The target is LptA, the lipopolysaccharide transport periplasmic protein of Psychrobacter.

Target sequence: MLPLYSQALPSDANQEIKLLADKATYSERTGVTSYSGNVIITQGTLKLTADNITVNLSQQRSINSAVATGRPATMQQVVTQEKGLAKGQANEIEYNAVNGIITLKGNAKLTQNGASFAGNVIRYSLKAGDVEATAGSSQRVELILPPSSNTNQSGIR

Starting minibinder sequence: SSSSDSERLELIILLALAKFIYIIQKFMYRIIYLAFGGSPSERKELEEFQREMEEAMEKAEAKLKEAAS

A model of the two together, with the target as the first chain:
Amino acid sequence: MLPLYSQALPSDANQEIKLLADKATYSERTGVTSYSGNVIITQGTLKLTADNITVNLSQQRSINSAVATGRPATMQQVVTQEKGLAKGQANEIEYNAVNGIITLKGNAKLTQNGASFAGNVIRYSLKAGDVEATAGSSQRVELILPPSSNTNQSGIR
Amino acid sequence: SSSSDSERLELIILLALAKFIYIIQKFMYRIIYLAFGGSPSERKELEEFQREMEEAMEKAEAKLKEAAS
């Protein structure tokens, strides 16, 4: 359900999580949960698609790591009312709790309202707040920003 | 009441999924703001949304702990 323009947006966090997959399994021995076969996950405006997702939880129920793979794996969400729908993609999306880094690997791209940020690999540190994008053999790092009209750029309001 | 093995497995699978989604949402909010810029009012909106996500995660963890006890 999309939020109405005249109401306070309900948080996606308060919406039902729906999972569609061919298979979902959990291994007691390893602590790994796997979701495979045309995986589609939704929660409110969030939608994630992948061929396969694995999530490793520690014994304390903390996430140790997660990997999503697809052709590409995709994600989208309405992040704010002003920015609207944001989309991301990569052949592999990895999270590693040891260093707090999320890595989008293979034709990685983020888009929002005509703007885009792309590379072969995009890494983001949840701990440091740093972002890095790197080129591949045939793909340059690319940032596209549309002309500003009402955004806070260079003091324009 | 105590949970069955089937109910426990379902809760673990859902918790793992919820934690993964939380990380993805946290990433989406932060990277979009960082890469494409944002306003002070958007930053406040993002911070409130993140707070709501954290509260929902605490509730999900509490349900699993209760079912496992």

All structures and binding effects described here are computed, and would need to be confirmed by experiment.

The first trial makes the replacement A16S in the binder's first helix, where alanine rests against the target's Thr33, Val55 and Leu57. Set against the current lead, here the starting design, the variant is predicted to be an equivalent binder. Serine keeps these neighbours and hydrogen bonds to Thr33, while a bond between binder Gln25 and target Gln77 disappears. The small hydroxyl seems to fit, but its new bond may only repay the cost of leaving water.

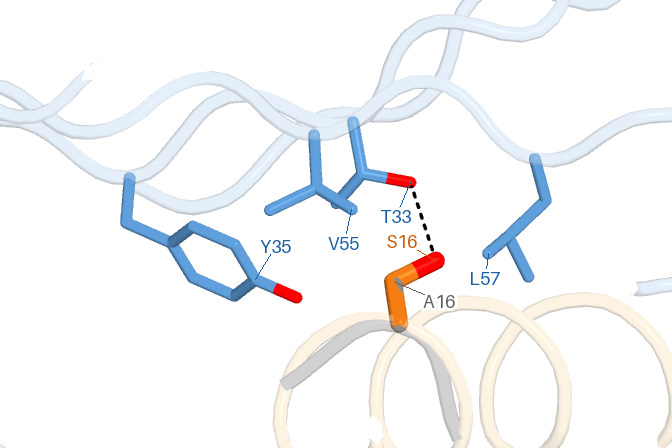
A16S beside target Thr33, Tyr35, Val55 and Leu57, with the old side chain gray, the new one orange and target residues blue. These views use one predicted model apiece and draw its polar contacts as dashes; the discussion ignores those that don't recur across predictions.

Consider I24F, at a first-helix isoleucine that touches target Leu48 and Met75. Relative to the current lead, the predicted affinity is lowered. The ring reaches Ile93 and retains Met75 but leaves Leu48; binder Ile21 and Gln25 also lose contacts with target Leu46 and Gln77, respectively. A broad, rigid ring probably cannot settle here without disturbing its neighbours.

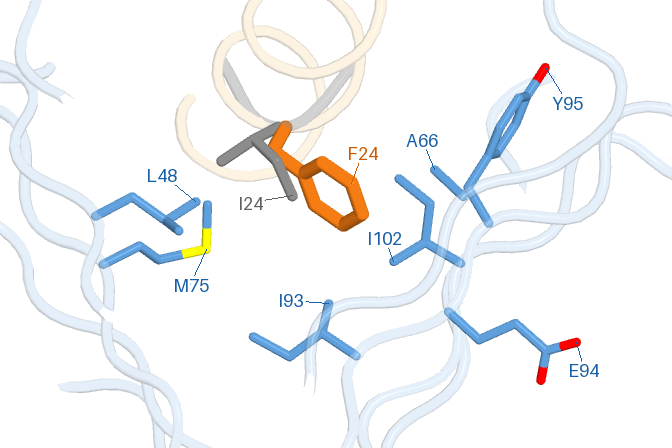
I24F with nearby target residues, including Leu48, Met75 and Ile93.

F49Y adds a hydroxyl to a second-helix phenylalanine lying against target Asp12. Its computed effect is to leave binding about as it is. Tyrosine stays on Asp12 and forms a hydrogen bond to target Gln77, which apparently adds little. The starting design remains the current lead.

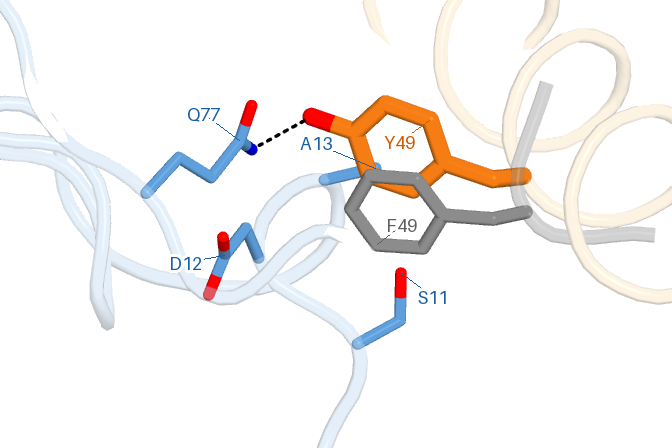
F49Y with target Ser11, Asp12, Ala13 and Gln77.

F36I alters the end of the first helix, where the binder's phenylalanine nestles among target Leu110, Thr111, Gln112, Ala115, Ser116, Phe117, Leu143 and Leu145. Against the current lead, predicted binding is weaker. Isoleucine retains only Gln112 and Ala115, and binder Ile32 separates from target Lys83 and Ala86. Though hydrophobic, the shorter, branched side chain seems unable to fill the pocket.

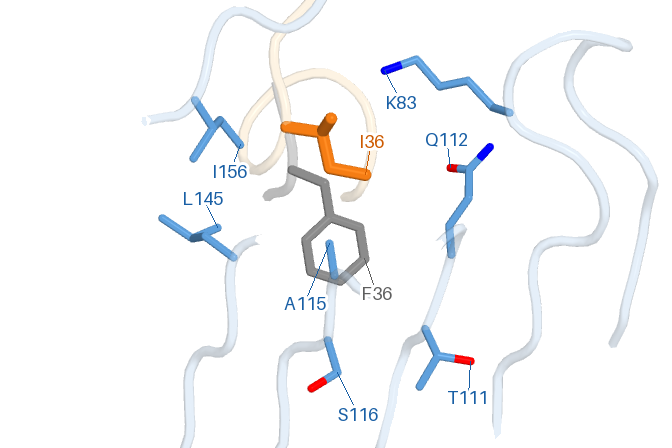
F36I with nearby target residues, including Gln112, Ala115 and Leu145.

L15I exchanges a first-helix leucine, in contact with target Arg61, for its isomer. The prediction is that this leaves the binder about as potent as the current lead. Isoleucine makes no persistent contact with the target, while binder Tyr29 gains a hydrogen bond to the backbone of target Val78. The leucine's contact thus appears dispensable.

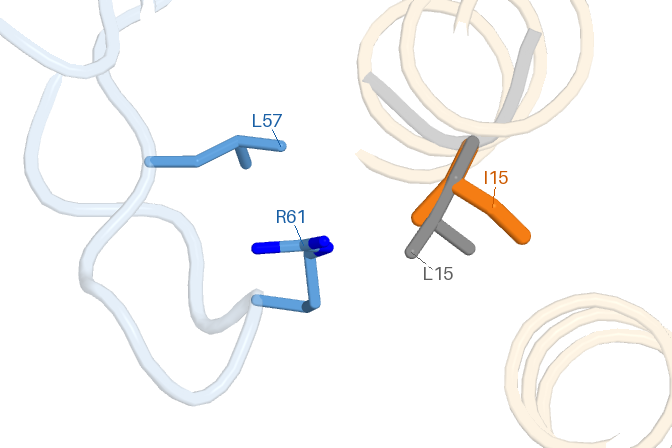
L15I with target Leu57 and Arg61.

F36H places histidine where the binder's phenylalanine occupies the pocket around target Leu110, Phe117 and Leu143. As a result, predicted affinity is lost. Histidine abandons the pocket to lie against target Lys83 and hydrogen bond to its backbone, while binder Gly37 loses its own bond to that residue. A smaller, polar ring is probably a poor match for these nonpolar walls.

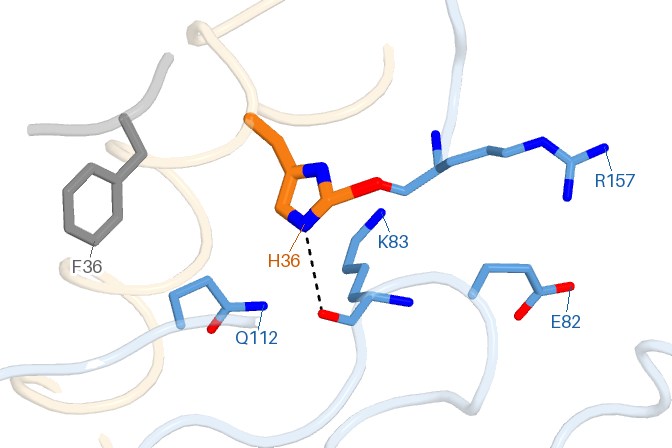
F36H with target Glu82, Lys83, Gln112 and Arg157, the old binder superimposed on the new pose.

M28Q replaces a first-helix methionine that lies across target Met75, Gln76, Ala86 and Lys87. The variant is predicted to be a far weaker binder than the current lead. No reliable bound arrangement emerges, so its contacts cannot be described. Glutamine is similar in length, which suggests that the difficulty is burying a polar amide in place of methionine's nonpolar thioether.

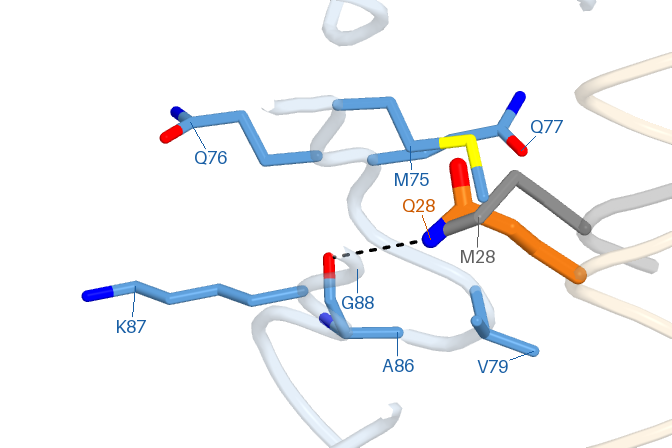
M28Q with nearby target residues, including Met75, Gln76, Ala86 and Lys87.

Consider F20I, in the middle of the first helix, where phenylalanine meets target Leu48, Ile53, Val55 and Ala66. The computed affinity falls far below that of the current lead. Again, the binder cannot be placed on the target with confidence. Isoleucine plausibly lacks the reach and volume to fill this hydrophobic hollow between the target's strands.

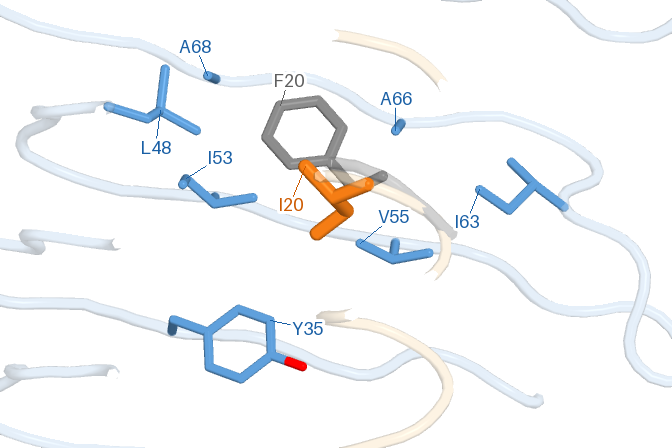
F20I with nearby target residues, including Leu48, Ile53, Val55 and Ala66.

L64K introduces a charge late in the second helix, where leucine touches target Arg61. The replacement is predicted to leave binding essentially unchanged. Lysine hydrogen bonds to the backbone of Arg61, and binder Ala16 and Lys19 reach target Ile63, but the salt bridge from binder Arg8 to target Glu28 is lost. These shifts may roughly cancel.

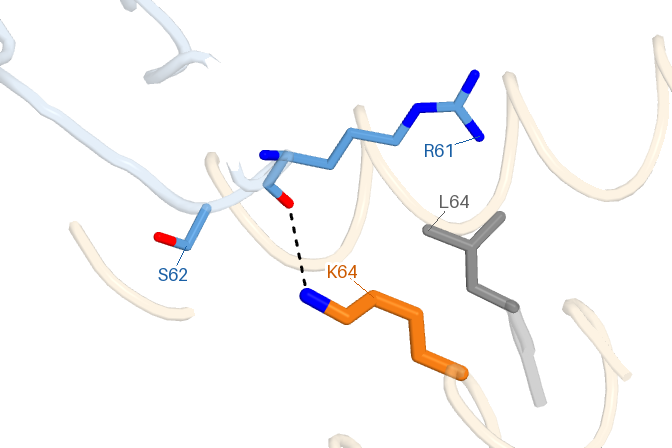
L64K with target Arg61 and Ser62.

I24M returns to the binder isoleucine that touches target Leu48 and Met75. Compared with the current lead, predicted binding is equivalent. Methionine holds both contacts and extends to Ile93. Its flexible chain can presumably reach further without giving up Leu48, as phenylalanine does, but there is no net benefit and Ile24 is kept.

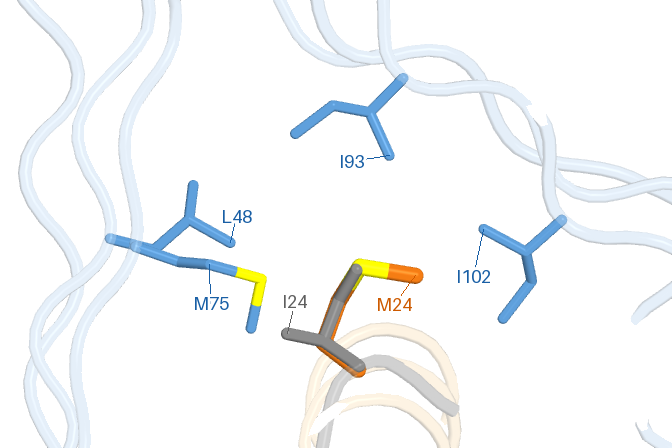
I24M with target Leu48, Met75, Ile93 and Ile102.

F20M puts methionine in place of the binder ring enclosed by target Leu48, Ile53, Val55 and Ala66. It is expected to make the binder less potent than the current lead. Methionine keeps these contacts except Ala66, and binder Ile23 parts from target Ile102. The penalty is milder than with isoleucine, suggesting that length recovers part of the fit while the ring fills the site best.

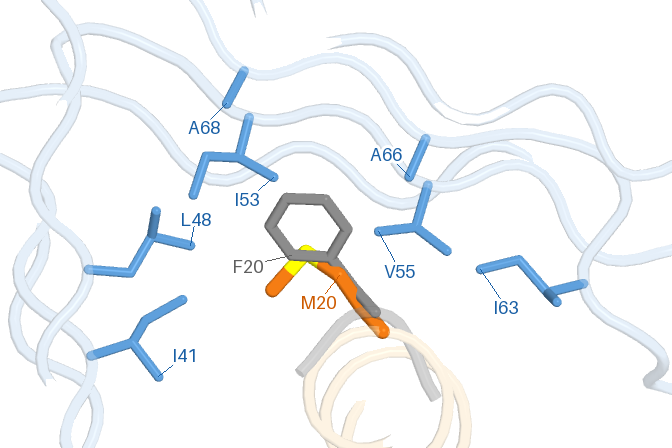
F20M with nearby target residues, including Leu48, Ile53, Val55 and Ala66.

F49R substitutes arginine for the second-helix phenylalanine beside target Asp12. As a result, there is a large gain in predicted affinity. Arginine hydrogen bonds to the backbone of target Leu9, and binder Lys19 comes to touch target Ile63. The long side chain may secure the target's N-terminal loop, with which tyrosine forms no such bond. No salt bridge to Asp12 appears, and the contacts alone do not explain the size of the gain. This variant becomes the current lead.

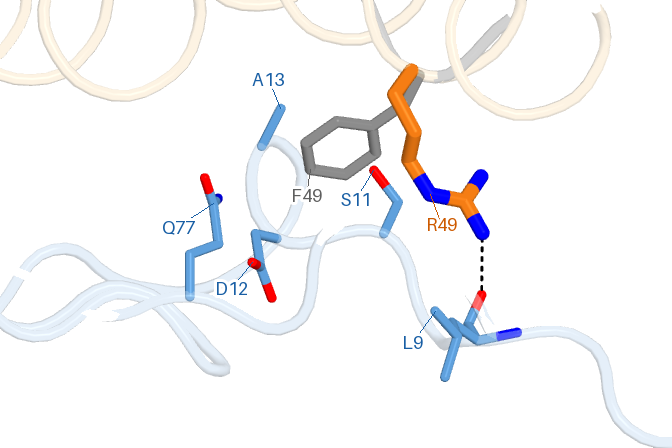
F49R with target Leu9, Ser11, Asp12, Ala13 and Gln77.

F36Q, made with Arg49 in place, removes the binder ring that contacts target Leu110, Gln112, Ala115, Ser116, Phe117 and Leu143. The variant is modelled as a far weaker binder than the current lead. Glutamine touches Lys83 and Ala115 and hydrogen bonds to Asn113 and the backbone of Gln112. These polar contacts apparently cannot compensate for vacating the hydrophobic pocket.

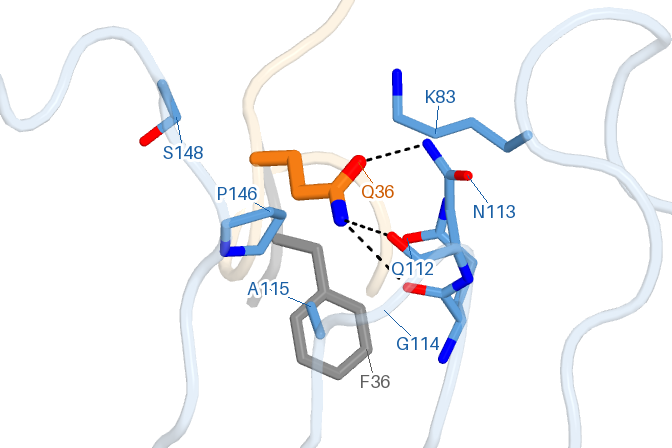
F36Q with nearby target residues, including Lys83, Gln112, Asn113 and Ala115.

Consider K19I, at a first-helix lysine that touches target Arg61 and Ile63 and hydrogen bonds to the Arg61 backbone. Relative to the current lead, the predicted affinity is raised. Isoleucine contacts only Ile63, while binder Ile13 gains target Ala24 and Thr25, and binder Phe20 gains target Ala68. A nonpolar partner for Ile63, and the removal of a positive charge near Arg61, may let the helix seat more closely. The current lead is now F49R+K19I.

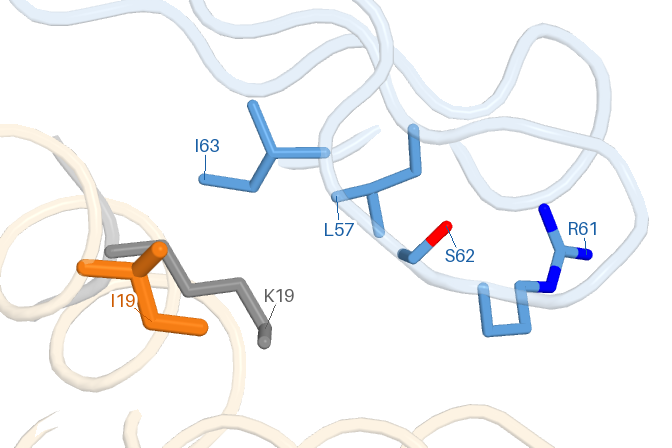
K19I with target Leu57, Arg61, Ser62 and Ile63.

F36Y adds a hydroxyl to the binder phenylalanine lodged among target Leu110, Phe117, Leu143 and their neighbours. It is predicted to weaken binding. Tyrosine leaves the pocket and touches only target Lys83. The site seems to have neither room nor a partner for the hydroxyl, so a six-membered ring alone does not suffice.

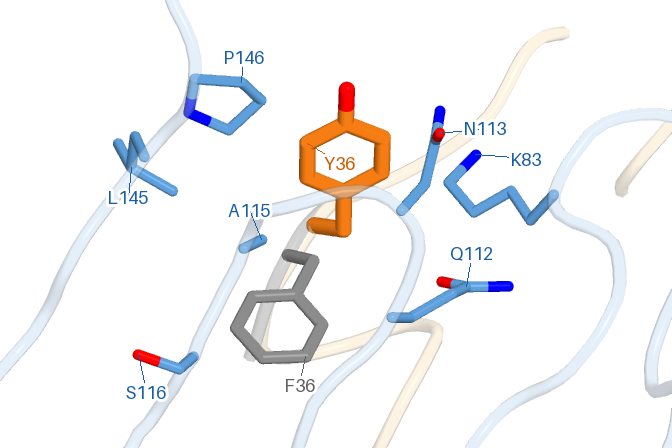
F36Y with nearby target residues, including Lys83, Gln112, Ala115 and Leu145.

A35L enlarges a first-helix alanine that only grazes target Phe117, Leu143 and Ile156. Against the current lead, computed binding is equivalent. Leucine contacts target Leu110 and Phe117, while binder Phe36 exchanges target Leu143 for Leu145. The added bulk may simply redistribute packing at a site that Phe36 already serves, and Ala35 is retained.

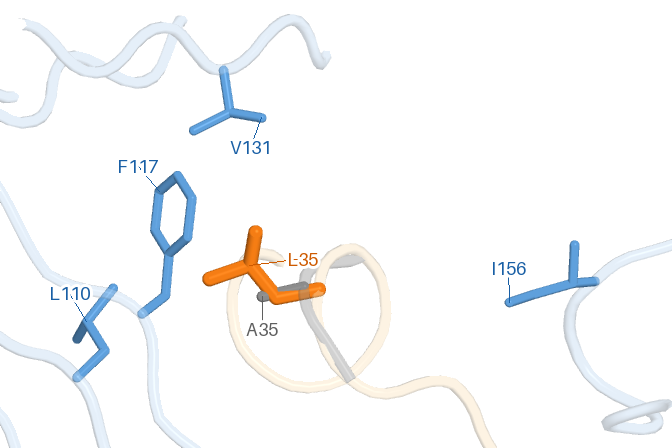
A35L with target Leu110, Phe117, Val131 and Ile156.

The best design overall is F49R+K19I, which is predicted to bind far better than the starting design and has a confidently modelled interface.

Final sequence: SSSSDSERLELIILLALAIFIYIIQKFMYRIIYLAFGGSPSERKELEERQREMEEAMEKAEAKLKEAAS

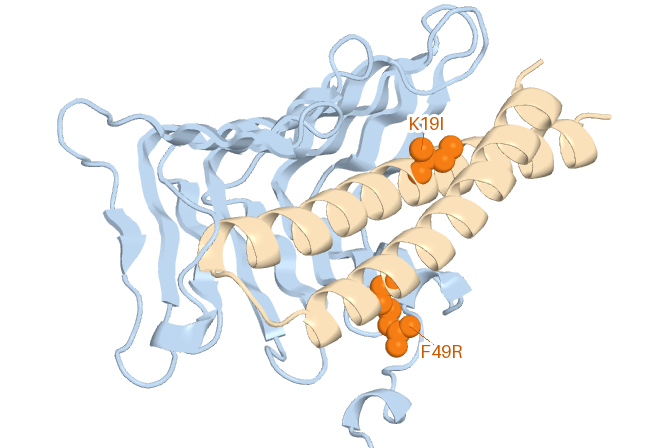
The final complex, with the target pale blue, the binder pale orange and the side chains that differ from the start shown as orange spheres.

For this target, the predictions favor a long helix that lays well-fitted hydrophobic side chains along LptA's strands. The binder positions most sensitive to replacement are Phe20, against target Leu48, Ile53 and Ala66; Met28, against target Met75 and Ala86; and Phe36, among target Leu110, Phe117 and Leu143. Binder position 24 suits isoleucine or methionine. Binder Ile13, Leu17, Phe27, Ile31 and Ile32 extend this nonpolar face, although their contributions are untested. At the margins, the predictions favor isoleucine at binder position 19, beside target Ile63, and arginine at position 49, reaching the backbone of target Leu9. Binder positions 15, 16, 35 and 64 tolerate the replacements tried without predicted gain.

The predictions disfavor smaller aliphatic side chains at binder positions 20 and 36, phenylalanine at 24, and polar groups at 28 or 36, even a single added hydroxyl on Phe36. New hydrogen bonds are not expected to make up for an emptied hydrophobic pocket.